Substitutions in a nanobody directed at immunity protein 7 of a polymorphic toxin system

Target sequence, possibly a single domain of the protein: MYQYHGWAVVIEGTGDEAGNGGKVNIYEKVKKYIEDLQPNVDVLDMKAINGQYHLWMTGLWNREPSSKFSPAEIMNNIGIIAPGSYGMLYVFNNEHPKHSNEFKVYVLARGNVEEKNDPFLSPLIPVVADDSDI

Starting nanobody (VHH) sequence: QVQLQESGGGLVQAGGSLRLSCAASGNIDLSYSTGWYRQAPGKEREFVAAIFRSGDEFYADSVKGRFTISRDNAKNTVYLQMNSLKPEDTAVYYCASLSLSYWGQGTQVTVSS

Backbone model:
Amino acid sequence: MYQYHGWAVVIEGTGDEAGNGGKVNIYEKVKKYIEDLQPNVDVLDMKAINGQYHLWMTGLWNREPSSKFSPAEIMNNIGIIAPGSYGMLYVFNNEHPKHSNEFKVYVLARGNVEEKNDPFLSPLIPVVADDSDI
Amino acid sequence: QVQLQESGGGLVQAGGSLRLSCAASGNIDLSYSTGWYRQAPGKEREFVAAIFRSGDEFYADSVKGRFTISRDNAKNTVYLQMNSLKPEDTAVYYCASLSLSYWGQGTQVTVSS
Repeated sequence: MYQYHGWAVVIEGTGDEAGNGGKVNIYEKVKKYIEDLQPNVDVLDMKAINGQYHLWMTGLWNREPSSKFSPAEIMNNIGIIAPGSYGMLYVFNNEHPKHSNEFKVYVLARGNVEEKNDPFLSPLIPVVADDSDI
Repeated sequence: QVQLQESGGGLVQAGGSLRLSCAASGNIDLSYSTGWYRQAPGKEREFVAAIFRSGDEFYADSVKGRFTISRDNAKNTVYLQMNSLKPEDTAVYYCASLSLSYWGQGTQVTVSS
């Protein structure tokens, strides 16, 4: 089982990218990027909410993909395109050689993605489920 | 086998130019998102440039205006043209598939003053 849940607030980085309308250019670039990926993912979308752009990704697969995409790299690419963005990605992989009973957390901030241990829902047994429920 | 191979590194004087190449084999498609990173001794790896499937190009501030990323989809190859090289550009340069987190072995660039 390979499961991921992620979100980001998409924000242009530092500096004066333009006058009143410079932020539109960055959001169009993020939109083009995610549109190229959408045929290969379950959910990857971005929506304007009260003048902010919120990005959402989630998927559930039999196993970690080996040939098409990495959810953690999607977060990293958002950070390249829009360095002011911040967000989180939770990943669970029960076939992981070291982390089969826990979530791995990827934190996007200031153009960088950092991997962290999950302090909330891990270890998944017994915090979330019984051994028989897996 | 899945492999990324960098080439074109070397020794160059400050103000000189180099062109790096990244070729991919196997199932790696560099027409998606591909990037260049670099790592100087004792420092963390840093972002240099990226080209996305859309053709959009992104650069670190330290190289903007001096470096140019480009792509030849027919050859499944990505290039980094490095002009006006400075001693602080000295590093091992890595090509990476930004879609699947595959990395090359790196090519050394040394800029003498």

The site was a largely helical surface of the target. Its Y33, I80 and I81 offered hydrophobic contact, bordered by polar residues including K29, S67, K68, E73, N76 and N77. In the starting design, the nanobody's CDR2 covered the hydrophobic patch, CDR3 ran along target residues 67–77, and framework residues Y37 and F47 met target N76 and I80, respectively. Numbering is sequential along each chain and follows no antibody scheme.

All structures and outcomes were computed, not measured, so each ranking is a prediction about binding. Every step was compared with the working design, the best obtained up to that point.

The first step, D56S+F58Y in CDR2, ranked far worse than the starting design. Binder D56 had rested against target K29, and F58 against K29, I80 and I81. The variant could not be placed reliably on the target. Removing a negative charge beside a lysine or adding a hydroxyl near the isoleucines might have been responsible, but the two effects were not separable.

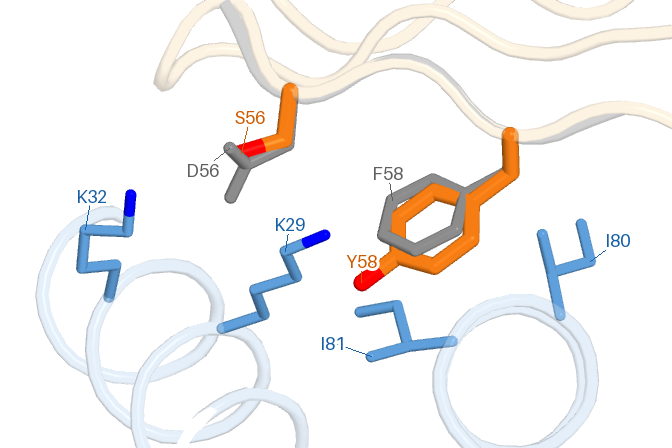
D56S+F58Y overlaid on the earlier pose near target K29, K32, I80 and I81, with old side chains gray, new ones orange and target residues blue. Dashes in these pictures mark polar contacts in a single prediction; only those that persist from model to model count as bonds in the text.

Y32N in CDR1 also ranked far worse. Binder Y32 had made no consistent contact with the target, so the contacts did not explain why the pose became uncertain. The ring may have supported the nanobody's own loops.

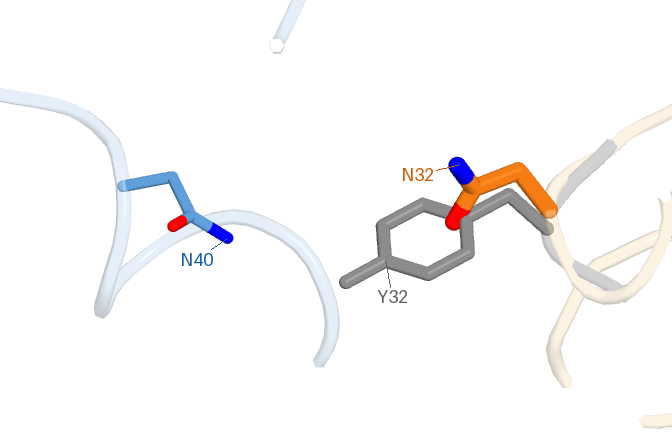
Y32N overlaid on the earlier pose, with target N40.

S33I+S99L ranked far better and became the working design. In CDR1, serine had only grazed target Y33 and N77, whereas isoleucine packed against the Y33 ring. In CDR3, S99 had formed a main-chain hydrogen bond with target S70; L99 instead bonded through its backbone to E73 and lay against I80. Both larger side chains plausibly suited the hydrophobic patch, although their contributions were not separated here.

The pose also shifted. Binder Y32 reached target K68 and L98 reached S67, while R53 came near the like-charged K68. Binder S54 left target K32, and L100 left S67 and K68.

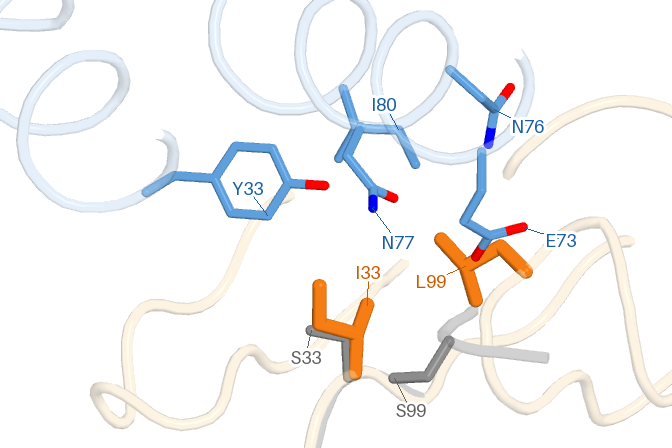
S33I+S99L with the old binder overlaid on the new pose, near target Y33, E73, N76, N77 and I80.

With I33S+T34V, the design ranked far worse and no dependable pose emerged. The reversion removed the isoleucine that had packed on target Y33, while binder T34 had had no stable target contact. Lost packing was a plausible cause, but an effect of valine on CDR1 could not be excluded.

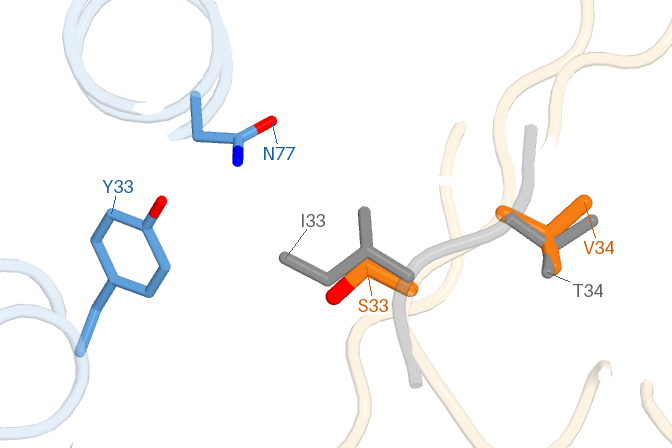
I33S+T34V overlaid on the earlier pose, with target Y33 and N77.

F58Y+L99S ranked worse. Tyrosine preserved the contacts of binder F58 with target K29, I80 and I81, but S99 lost the leucine's packing on I80 and its backbone bond to E73, which it now only brushed. Binder D56 separated from target K29 and L100 from E73, while A50 gained contact with I80. The local losses pointed more toward position 99 than 58.

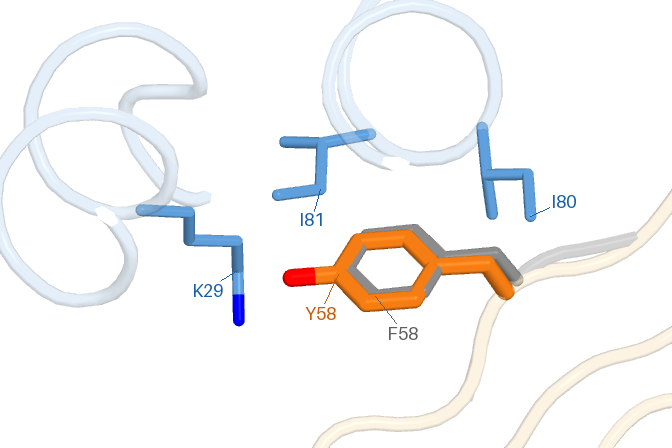
F58Y, from F58Y+L99S, beside target K29, I80 and I81.

The next step, I33S+F58Y, ranked far worse. It removed the isoleucine facing target Y33 and altered the ring facing K29, I80 and I81, leaving the binder's placement unresolved. Since tyrosine had just fitted at position 58, and both variants carrying I33S had lost their pose, suspicion fell on I33S, although it was never tested alone.

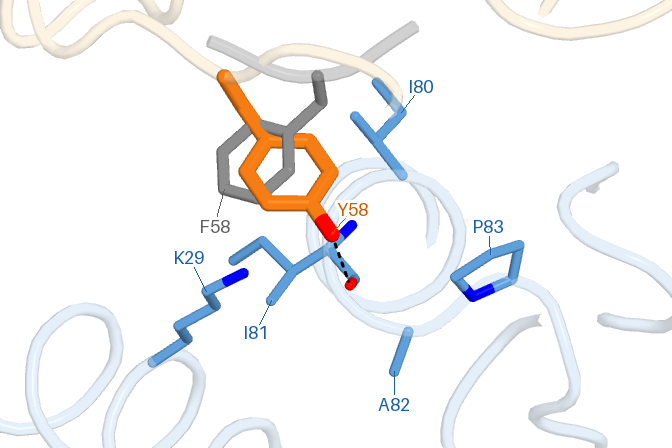
F58Y, from I33S+F58Y, with target K29, I80, I81, A82 and P83.

L99S on its own ranked far worse. Serine kept the backbone hydrogen bond to target E73 and added a hydrogen bond to N76, but no longer packed on I80. The extra polar contact apparently could not replace the leucine's nonpolar bulk. The drop exceeded that of F58Y+L99S, suggesting that F58Y had not driven that earlier loss.

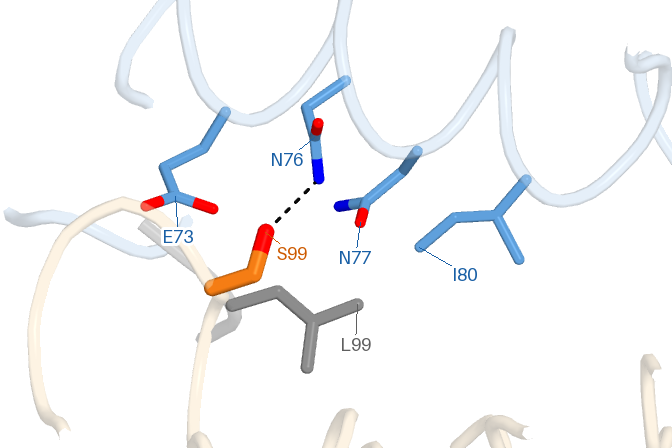
L99S among target E73, N76, N77 and I80.

L98D in CDR3 ranked better and was carried forward alongside I33 and L99. Leucine had lain against target S67 and K68. Aspartate stayed against S67 and hydrogen-bonded to it, while binder S101 gave up its own bond to that serine. A short carboxylate probably suited this polar edge better than a hydrocarbon side chain. The nearby positive charge of target K68 may have helped, though no salt bridge was seen.

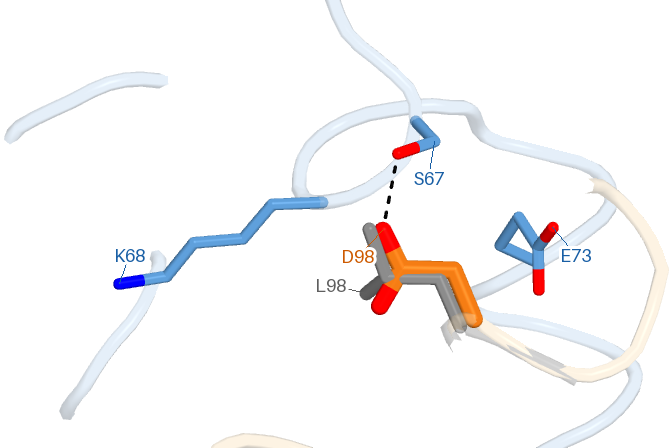
L98D with target S67, K68 and E73.

D56N+S101N ranked far worse than the new working design, and its pose was uncertain. The first substitution neutralized the aspartate beside target K29. The second enlarged a CDR3 serine that had bonded to target E73 through both backbone and side chain. Asparagine can form hydrogen bonds, but its reach and geometry differ from serine's. Either change could have caused the drop.

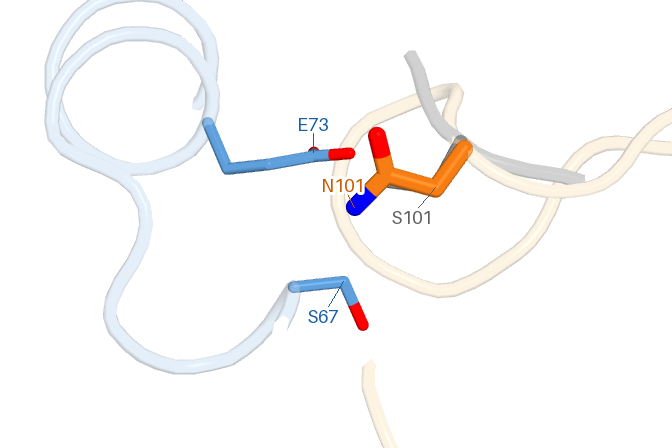
S101N, from D56N+S101N, overlaid on the earlier pose near target S67 and E73.

L100H likewise ranked far worse. This CDR3 leucine had packed against target A72, E73 and N76 and made a backbone bond to E73. Histidine retained only packing on E73. Binder Y37 also lost its hydrogen bond to target N76, and S101 its backbone bond to E73. The flat, polar ring probably fitted the helix surface poorly and disturbed its neighbors.

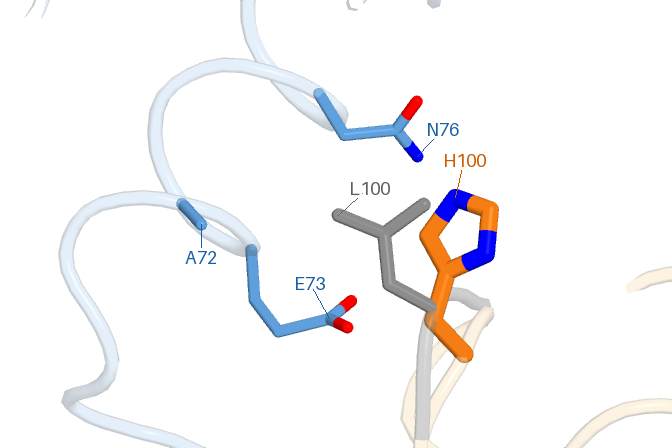
L100H beside target A72, E73 and N76.

Y102Q, at the end of CDR3, ranked worse. Tyrosine had made only marginal contact with target S67, and glutamine made no lasting contact at all. Binder A50 gained packing on target I80, but S101 lost its side-chain bond to E73. The tyrosine may therefore have acted indirectly, by positioning the adjacent serine.

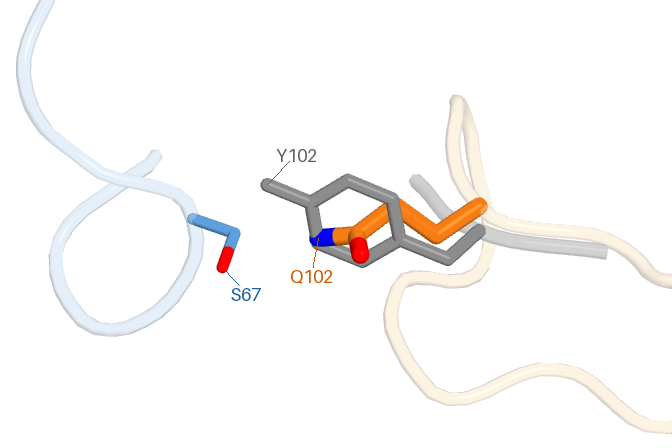
Y102Q with target S67.

The pair F58L+D98E ranked far worse and yielded no trustworthy pose. Leucine replaced the binder's aromatic ring over target K29, I80 and I81, and glutamate lengthened the side chain that had bonded to target S67. Each substitution kept the general chemistry, so shape or reach seemed to matter at one or both positions.

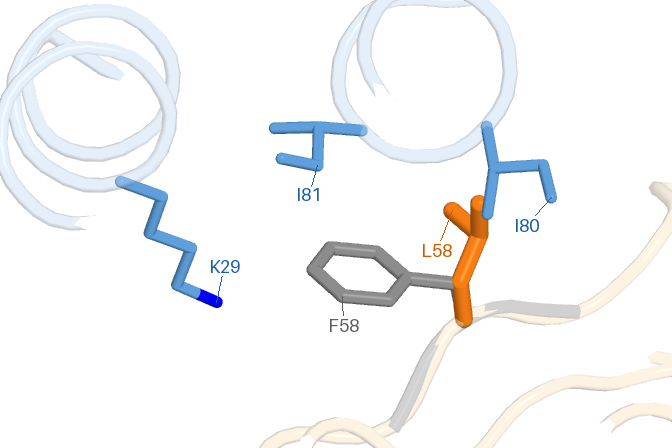
F58L, from F58L+D98E, overlaid on the earlier pose with target K29, I80 and I81.

For D56W, the result again ranked far worse. A bulky, neutral indole replaced the small CDR2 aspartate against target K29, and the binder had no well-defined position. Crowding was possible, but the smaller serine and asparagine had also accompanied large drops. All three removed the negative charge, consistent with a favorable attraction to K29, although only tryptophan was tested alone.

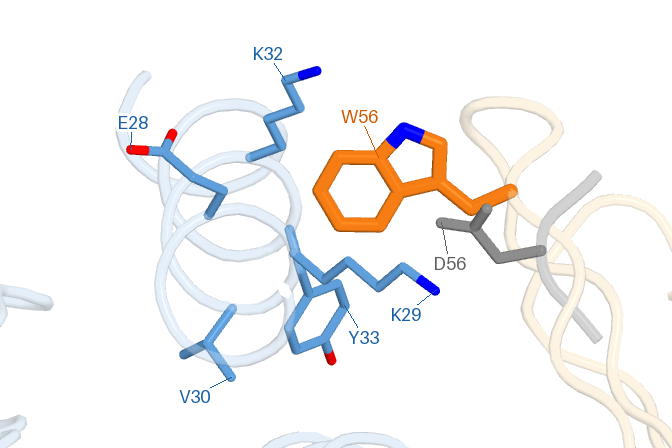
D56W with target E28, K29, V30, K32 and Y33.

L99A ranked worse. Alanine kept the backbone bond to target E73, but binder S101 lost its hydrogen bonds to that glutamate, and D98 came close to its like charge. New packing of binder A50 on target I80 and L100 on target V113 did not compensate. L99 no longer packed directly on I80 in this working design, so the losses with both alanine and serine suggested that its bulk also helped set the shape of CDR3.

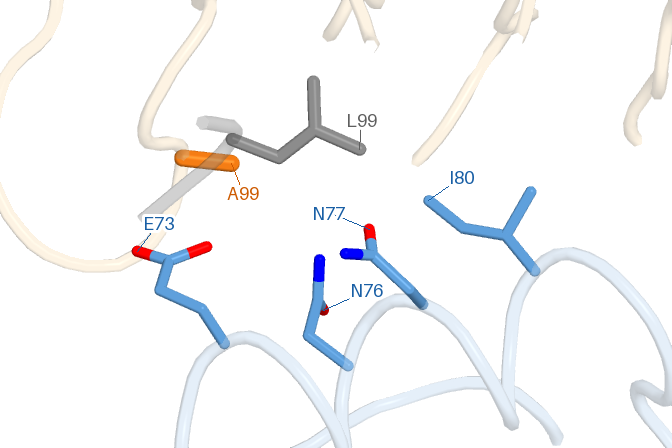
L99A with target E73, N76, N77 and I80.

F52Q+L99I ranked far worse, with no credible placement of the binder. F52 in CDR2 had spanned target Y33, N77, I80 and I81, a mostly nonpolar surface that glutamine would be expected to cover poorly. Isoleucine introduced branching next to the backbone at position 99, which had bonded to target E73. Neither substitution was isolated.

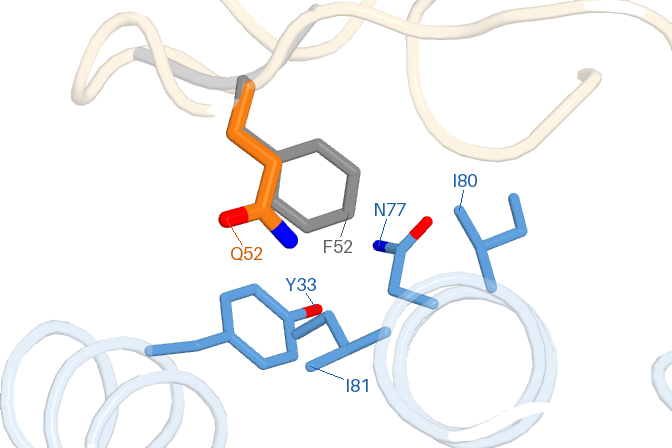
F52Q, from F52Q+L99I, overlaid on the earlier pose near target Y33, N77, I80 and I81.

The best design overall carried S33I+L98D+S99L. It ranked far better than the start, and its interface was predicted with confidence.

Final nanobody sequence: QVQLQESGGGLVQAGGSLRLSCAASGNIDLSYITGWYRQAPGKEREFVAAIFRSGDEFYADSVKGRFTISRDNAKNTVYLQMNSLKPEDTAVYYCASDLLSYWGQGTQVTVSS

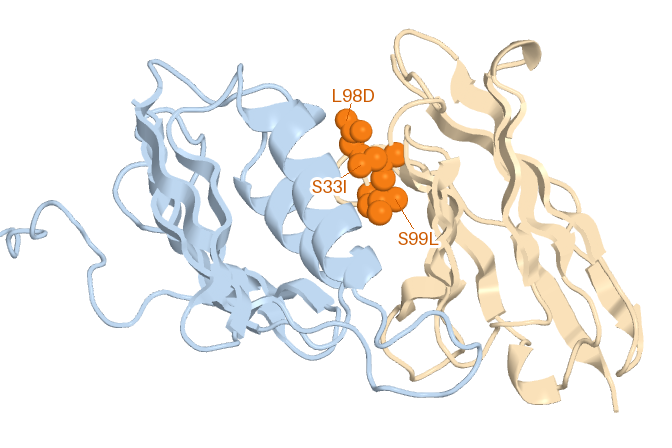
The final complex, with the target pale blue, the binder pale orange and side chains that differ from the start as orange spheres.

For this target, the predictions favored hydrophobic cover over its Y33, I80 and I81, supplied by binder F52 and F58 with framework F47. They also favored isoleucine at binder position 33, although that evidence came from paired substitutions and its packing on target Y33 did not persist in the final model. Along the target's 67–76 stretch, the preferred CDR3 had a short acidic residue at 98 for S67, leucines at 99 and 100, and serine at 101. The backbone of 99–101 and the serine hydroxyl bonded to target E73, while binder Y37 bonded to N76.

The predictions further favored keeping binder D56 beside target K29, and the tyrosines at binder positions 32 and 102, which mattered despite little or no direct contact when tested. They disfavored small residues at 99, histidine at 100 and a bulky neutral residue at 56. Less certainly, because these changes came only in pairs, they argued against removing the aromatic rings at 52 and 58 or lengthening the polar side chains at 98 and 101.